The target was a glutaredoxin from an Acidobacteriota bacterium, a member of a family of small proteins involved in thiol redox chemistry. The binder was an 81-residue minibinder.

Target sequence: MSSELKQQVEDLIVNNPVHVFMKGTPEWPQCGFSKATCDALRSIDVQFTATNVLEDLDDYRATLLDVAAWPTIPQVFIGGDFVGGCDIVLEMLRNGELEEKIGALTEE

Starting binder sequence: NNEEKLERIARLLKKGKDEEAVYKLADFVEDLWFDELISNREIRIRVFRLLRALEMVAKRFGDKEIAFVVSNIERDMYFIQ

Here is the predicted structure of the unmutated complex.
Amino acid sequence: MSSELKQQVEDLIVNNPVHVFMKGTPEWPQCGFSKATCDALRSIDVQFTATNVLEDLDDYRATLLDVAAWPTIPQVFIGGDFVGGCDIVLEMLRNGELEEKIGALTEE
Amino acid sequence: NNEEKLERIARLLKKGKDEEAVYKLADFVEDLWFDELISNREIRIRVFRLLRALEMVAKRFGDKEIAFVVSNIERDMYFIQ
């Protein structure tokens, strides 16, 4: 894990209202968990940015473990807060909390 | 292929490379498409066997990191089903 990658990850989290670290891209997800996470965000019309961690998987995993204390991919950040992975995001979609979290970004 | 990847993970456990094994198992589950997991009972059985072995290792050595990764993989496996 490099300090440059950690800073880049932290910058992505802070500078993007909704950011997803995933396997693949939103246009071409490379696994079901990453695809389902993107689909959940799209289902409520959320604009989001993404990082394809496959380009440097071992370093991204180590860095994200340090930053978010979460060991698996995908990882979703909203408003600078770590929200969870695929299963948590889909539960939040099901119970309405995802829309509430996204809505909070614009209610200032 | 999937069977070769799972055998490599099992070999890591036999060598006592427990941390590497748990993350390779996480990679394996993360890389699968849901249709593969739902339709292939043998893959699911082998993944759960490896999870049980890693859980036993985590308890034996008090390894909280391995236990945490195991629990996350289990949540993903149950979410699909």

The site on the target combined loops (Lys23, Pro29 to Cys31, Ala69 to Pro74) with helical surfaces that included Gly32, Phe33, Arg61, Leu65, Cys86 and Asp87. All structures and outcomes here came from computation, and none was measured. Each round was compared with the parent, the best design up to that point.

## Round 1: Asp31→Asn

Binder Asp31, in helix 2, formed a salt bridge with target Lys23. One would expect the Asp31→Asn variant to bind about as tightly as the parent. The amide hydrogen-bonded to the same lysine, suggesting that a neutral polar group was enough here. The starting design remained the parent.

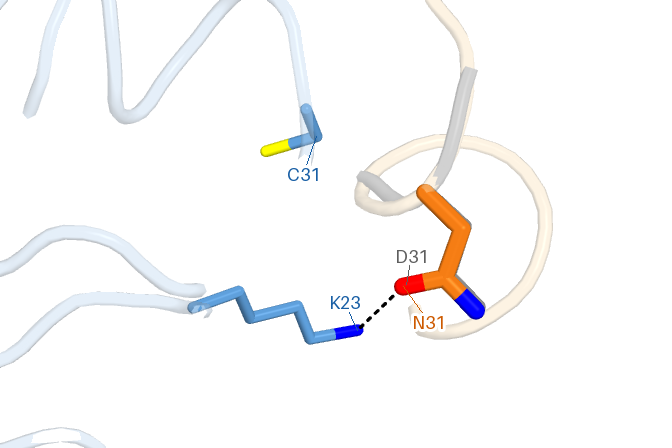
Asp31→Asn near target Lys23 and Cys31, with the old side chain in gray, the new one in orange and target residues in blue. Each close-up shows one of several predicted models, with close polar atoms joined by dashes; the text follows the consensus of the predictions, so the two can differ.

## Round 2: Asn40→Ser

Binder Asn40 sat in a loop, without lasting contact with the target. Our model estimated that Asn40→Ser left binding essentially unchanged. Serine also stayed clear of the target, as might suit a neutral swap, although binder Arg75 lost its packing against target Ile88. The mutation was not kept.

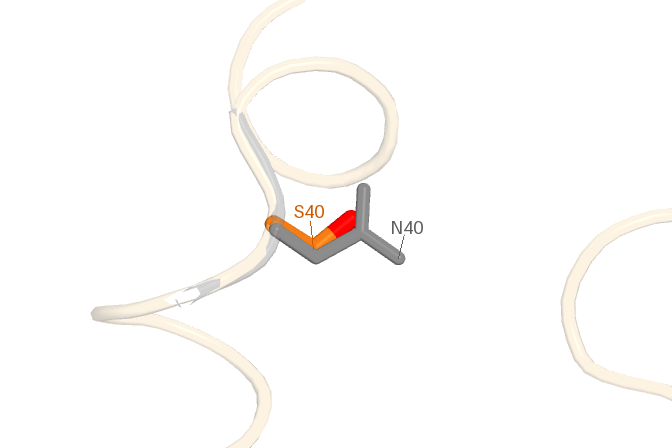
Asn40→Ser, with no target residue near enough to be drawn.

## Round 3: Asp31→Asn + Phe68→Leu + Asp76→His

Binder Asp31 paired with target Lys23. In helix 5, Phe68 lay against target Trp70 and Pro71, while Asp76 touched target Phe33 and sat near the like charge of target Asp87. The prediction was that adding these mutations should make binding much tighter, and the variant became the parent.

Asn31 hydrogen-bonded to Lys23, and Leu68 kept only the Pro71 contact. His76 packed against target Phe33 and Thr72 and hydrogen-bonded to the backbone of target Ile73. Elsewhere, binder Asn72 gained hydrogen bonds to target Trp70 and Thr72, and binder Glu65 reached target Leu65. Some contacts disappeared, including the salt bridge from binder Asp27 to target Arg61.

Trading charge repulsion for a backbone hydrogen bond at position 76 was a plausible reason for the gain. However, only Asp31→Asn had been tested alone, so no single mutation could be credited.

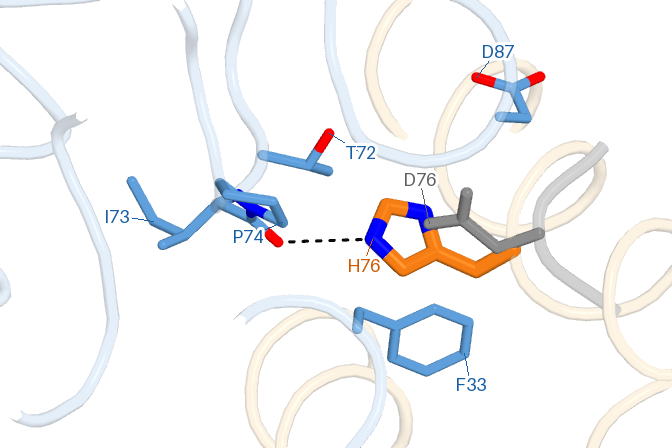
Asp76→His among target Phe33, Thr72, Ile73, Pro74 and Asp87.

## Round 4: Glu65→Met

Binder Glu65, in helix 5, rested against target Leu65. Once Glu65→Met was made, the predicted interaction was severely undermined, and the parent stood. Methionine might have seemed a natural partner for leucine, but it made no stable target contact. Losing the glutamate's packing may have contributed, though this hardly explained so large a drop.

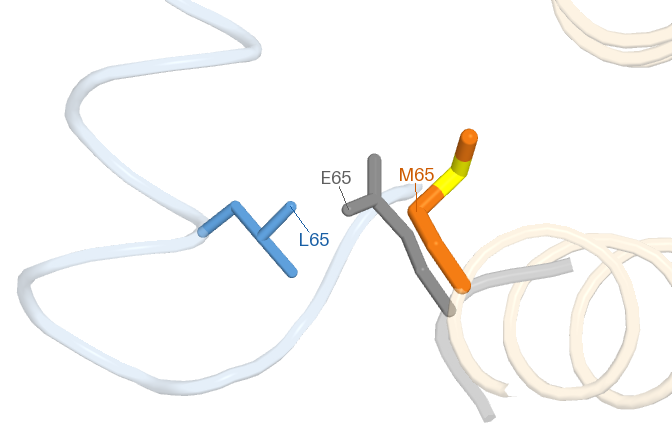
Glu65→Met beside target Leu65.

## Round 5: Leu37→Lys

Binder Leu37, in helix 3, had no persistent contact with the target. One would expect the Leu37→Lys variant to bind far more weakly than the parent, and it was discarded. Lysine made no lasting contact either, but binder Glu30 lost its salt bridge to target Arg61 and its packing on target Lys23 and Ile73, touching target Phe33 instead. The leucine may have supported the binder's local structure in a way that a charged residue could not.

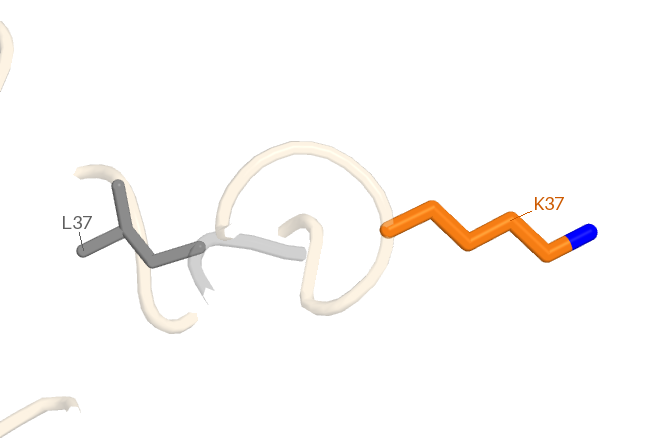
Leu37→Lys, with the old binder laid onto the new pose and no target residue close enough to show.

## Round 6: Asn72→Leu

Binder Asn72, in helix 5, hydrogen-bonded to target Trp70 and Thr72 and packed against both, as well as Pro71. Our model estimated that Asn72→Leu greatly diminished binding, so the parent was retained. The variant could not be placed reliably on the target. Leucine is close to asparagine in size but has no polar side-chain atoms, so the hydrogen bonds to this loop were probably what mattered.

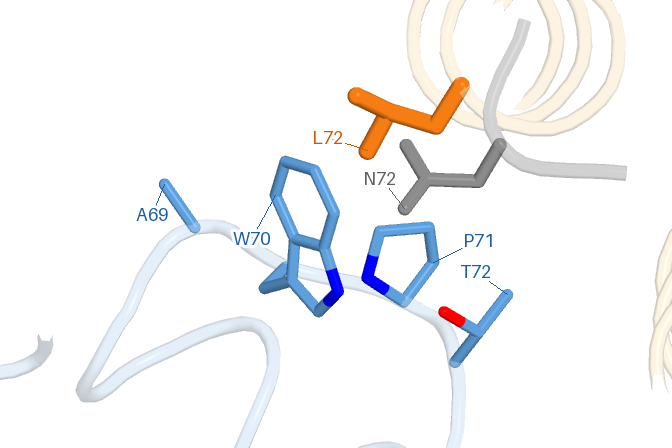
Asn72→Leu beside target Ala69, Trp70, Pro71 and Thr72.

## Round 7: Phe34→Arg

Binder Phe34, in helix 3, lay against target Gly32. By prediction, adding Phe34→Arg should make binding much weaker, and it was not carried forward. No dependable binding geometry emerged. Glycine leaves a flat stretch of backbone exposed, which an aromatic ring probably covered better than a flexible, charged side chain could.

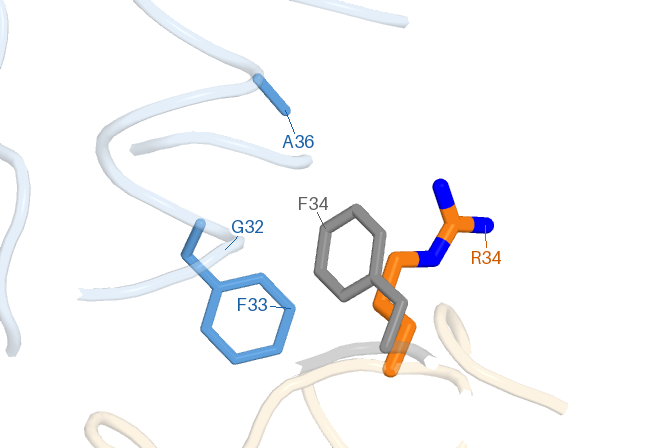
Phe34→Arg near target Gly32, Phe33 and Ala36.

## Round 8: Glu30→Trp

Binder Glu30, in helix 2, formed salt bridges with target Lys23 and Arg61, packed against Lys23 and Ile73, and hydrogen-bonded to the Ile73 backbone. Once Glu30→Trp was made, the modelled interaction was badly weakened, and the parent stayed. The variant's position on the target was uncertain. Tryptophan removed the negative charge between these basic residues, and its bulk may have added to the problem.

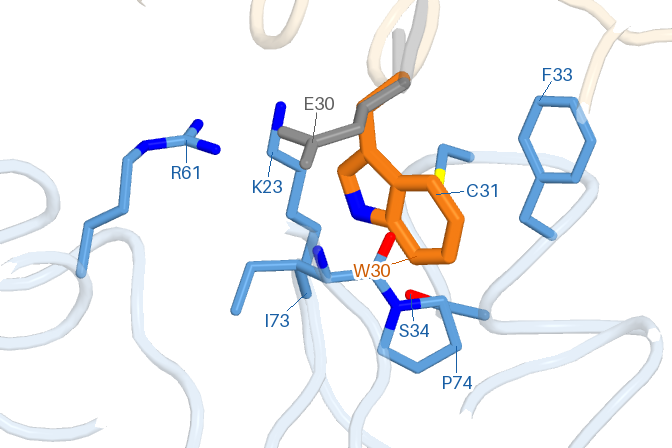
Glu30→Trp laid onto the parent's pose, among target residues including Lys23, Phe33, Arg61 and Ile73.

## Round 9: Asn31→Leu + Glu65→Gln + Leu68→Met

Binder Asn31 hydrogen-bonded to target Lys23, Glu65 touched target Leu65, and Leu68 touched target Pro71. One would expect this variant to bind much more weakly than the parent, and it was set aside. It had no trustworthy pose. Leucine could not accept a hydrogen bond from Lys23, and position 65 again lost its charge, but these effects could not be separated from each other or from Leu68→Met.

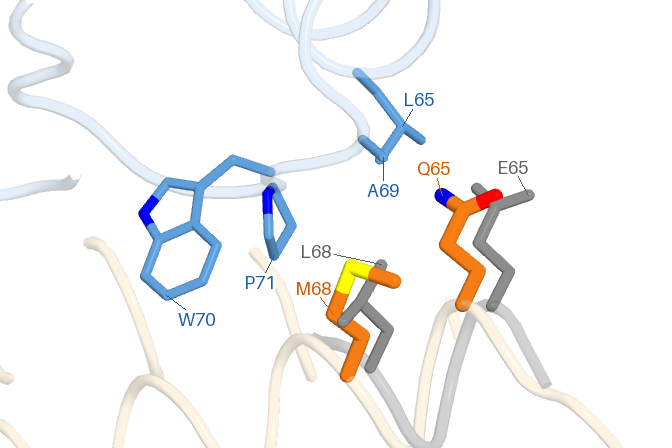
Leu68→Met and Glu65→Gln near target Leu65, Ala69, Trp70 and Pro71.

## Round 10: Phe79→Val

Binder Phe79, in helix 5, packed against target Phe33, Cys86, Asp87 and Leu90. Our model estimated that Phe79→Val boosted binding, and the variant became the parent.

Valine kept only the Phe33 and Asp87 contacts, and binder Ile80 also came away from Phe33. In the binder's loop, however, Leu32 regained a backbone-to-backbone hydrogen bond with target Gly32, and Trp33 regained its packing on target Pro29. The smaller side chain may have let the binder settle more comfortably, so that contacts were given up locally and recovered elsewhere.

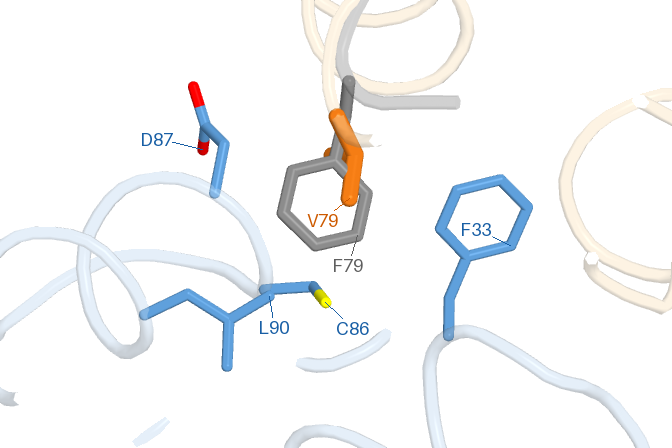
Phe79→Val among target Phe33, Cys86, Asp87 and Leu90.

## Round 11: Leu32→Val

The backbone of binder Leu32 hydrogen-bonded to that of target Gly32. Adding Leu32→Val should, as modelled, make binding far weaker, so the parent was kept. Valine only grazed target Gly32 and Phe33, the hydrogen bond was gone, and binder Trp33 left target Pro29. Branching close to the main chain restricts its conformation, which may have pulled this loop out of alignment.

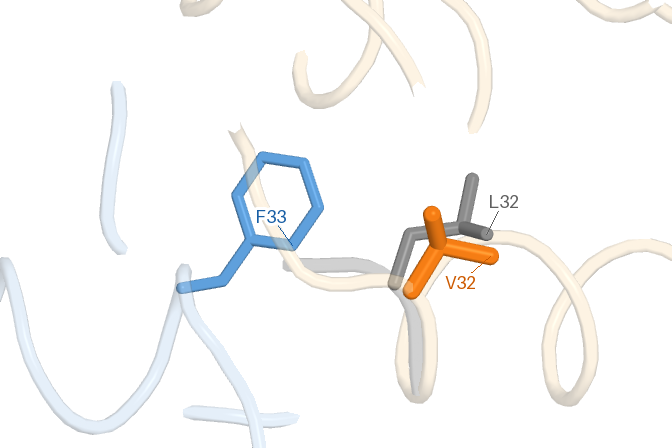
Leu32→Val beside target Phe33.

## Round 12: Asp27→Asn + Leu68→Arg + Arg75→Leu

Binder Asp27 formed a salt bridge with target Lys23, and Leu68 rested on target Pro71. Arg75, in helix 5, packed against target Trp70 and Asp87 and paired with the latter's charge. Once these mutations were made, the computed interaction deteriorated sharply, and the variant was dropped. Its placement was unreliable. Removing charge pairs from both helices while putting a charge against Pro71 could have been responsible, but no mutation was isolated.

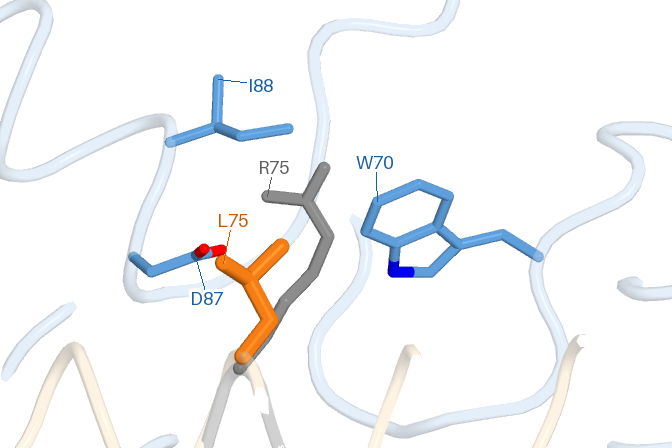
Arg75→Leu laid onto the parent's pose, near target Trp70, Asp87 and Ile88.

## Round 13: Phe34→Met

In this parent, binder Phe34 covered target Gly32, Phe33 and Ala36. One would expect the Phe34→Met variant to bind far less tightly, and the parent stood. Methionine touched only Phe33, and binder Trp33 lost target Pro29. Together with the arginine result, this suggested that the patch needed a broad, rigid ring, and that hydrophobicity alone was insufficient.

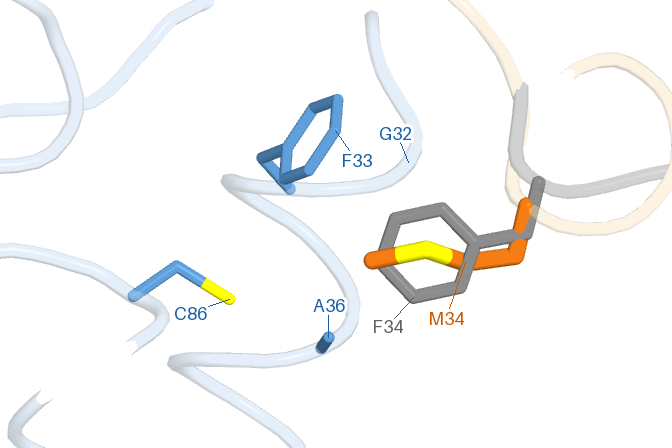
Phe34→Met near target Gly32, Phe33, Ala36 and Cys86.

## Round 14: Leu37→Lys

Binder Leu37 now brushed target Phe33. Our model estimated that Leu37→Lys strongly diminished binding in this parent too, and it was rejected. Lysine had no steady partner on the target. The binder's loop lost the hydrogen bond from Leu32 to target Gly32, along with the packing of Trp33 on target Pro29 and Lys35. The damage differed from that in round 5 but again appeared at other positions, consistent with a supporting role for the leucine.

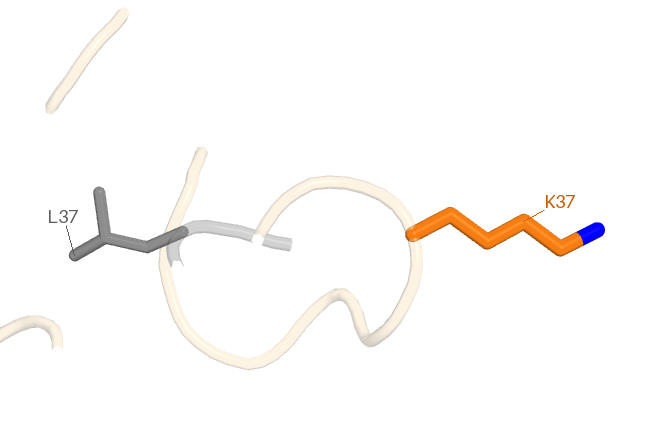
Leu37→Lys, with the old binder superposed on the new pose and no target residue within drawing range.

## Round 15: Tyr23→Trp + Leu32→Ala + Leu37→Lys

Binder Tyr23, in helix 2, packed against target Arg61, Leu32 made its backbone bond to target Gly32, and Leu37 lightly touched target Phe33. Adding these mutations should make predicted binding much weaker, and none was kept.

Trp23 reached target Pro71 as well as Arg61, Ala32 preserved the backbone bond, and binder Asp27 regained its salt bridge to Arg61. Lys37 again lacked stable contacts. These contacts did not explain the loss. Leu37→Lys had been very costly alone and may have sufficed, leaving the other mutations unresolved.

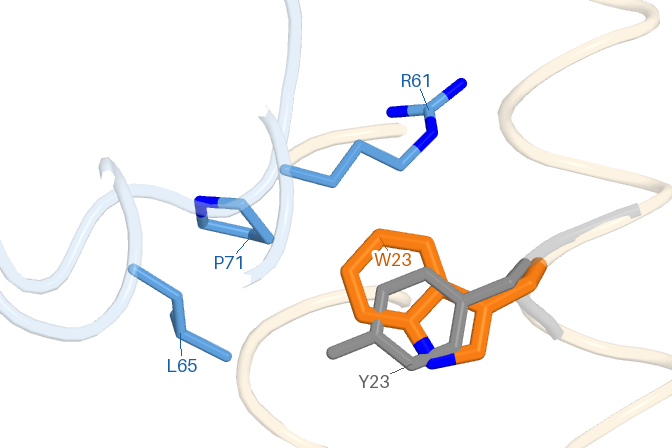
Tyr23→Trp near target Arg61, Leu65 and Pro71.

## Round 16: Leu32→Tyr + Trp33→Met + Arg75→Val

Binder Leu32 bonded to the backbone of target Gly32, Trp33 spread across target Pro29 through Gly32 and Lys35, and Arg75 engaged target Trp70 and Asp87. Once these mutations were made, the predicted interaction was greatly undermined, and the parent remained. The model found no convincing arrangement for the complex. Losing the broad indole surface or the Asp87 salt bridge could each have hurt, as could tyrosine in the loop.

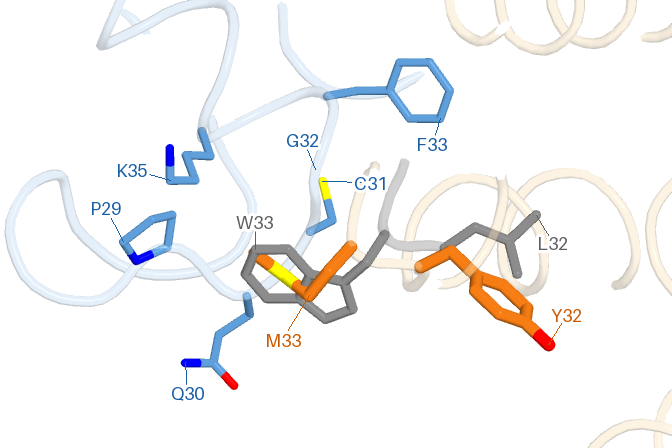
Trp33→Met and Leu32→Tyr beside target Pro29 through Phe33 and Lys35.

## Round 17: Ala26→Val

Binder Ala26, in helix 2, made only glancing contact with target Arg61 and Thr72. One would expect the Ala26→Val variant to bind much more weakly than the parent, and it was not adopted. Valine packed against Thr72, but binder Trp33 lost target Pro29. The extra bulk may have wedged the helix away from its preferred position, and valine is also a poorer helix former than alanine.

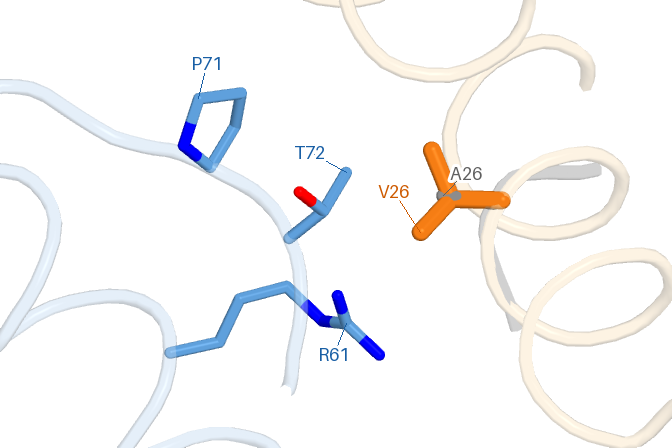
Ala26→Val near target Arg61, Pro71 and Thr72.

## Round 18: Glu30→Gln

Binder Glu30 still bridged target Lys23 and Arg61, hydrogen-bonded to the Ile73 backbone, and packed against Lys23, Thr72 and Ile73. Our model estimated that Glu30→Gln drastically diminished binding, so the parent was retained. No reliable pose was obtained. Glutamine has nearly the shape of glutamate, so this result and the tryptophan variant both pointed to a need for negative charge.

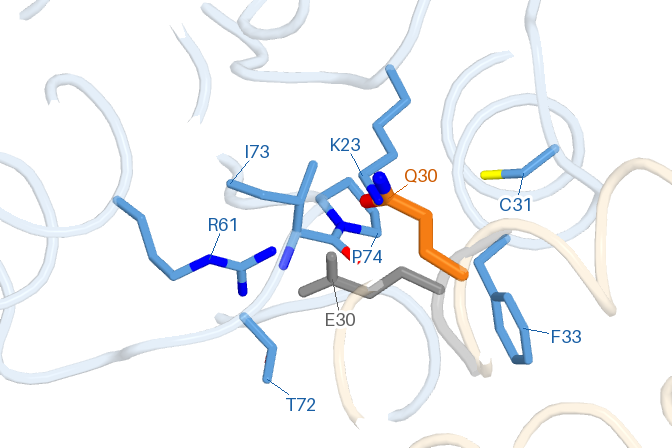
Glu30→Gln laid onto the parent's pose, among target residues including Lys23, Arg61, Thr72 and Ile73.

## The resulting design

The best design came from round 10 and carried Asp31→Asn + Phe68→Leu + Asp76→His + Phe79→Val. It was predicted to bind far better than the starting binder, with a confidently modelled interface.

Final binder sequence: NNEEKLERIARLLKKGKDEEAVYKLADFVENLWFDELISNREIRIRVFRLLRALEMVAKRFGDKEIALVVSNIERHMYVIQ

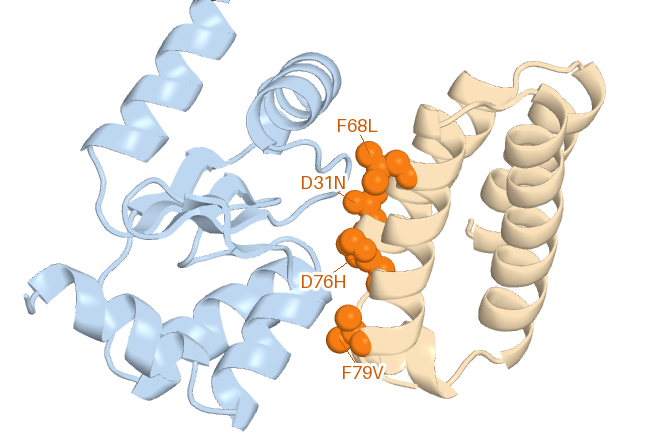
The whole final complex, with the target in pale blue, the binder in pale orange and side chains that differ from the start as orange spheres.

## What the target wanted

The predictions favored a carboxylate at binder position 30, between target Lys23 and Arg61, whereas a neutral amide sufficed at 31. They favored an aromatic ring at 34 over target Gly32, Phe33 and Ala36, and a small hydrogen-bonding side chain at 72 against the target's Trp70 to Thr72 loop. Near target Asp87, the best design had histidine in place of an acid at 76 and a compact valine at 79. Binder His76 and Leu68 arrived together, and the roles of Tyr23, Asp27, Trp33 and Arg75 rested only on their contacts and on combined mutations.

The predictions also favored keeping binder Ala26, Leu32, Leu37 and Glu65, despite their modest side-chain contacts. They argued against valine at 26 or 32, lysine at 37, methionine at 65, flexible replacements for Phe34, and any loss of the charge at 30 or the hydrogen bonds at 72.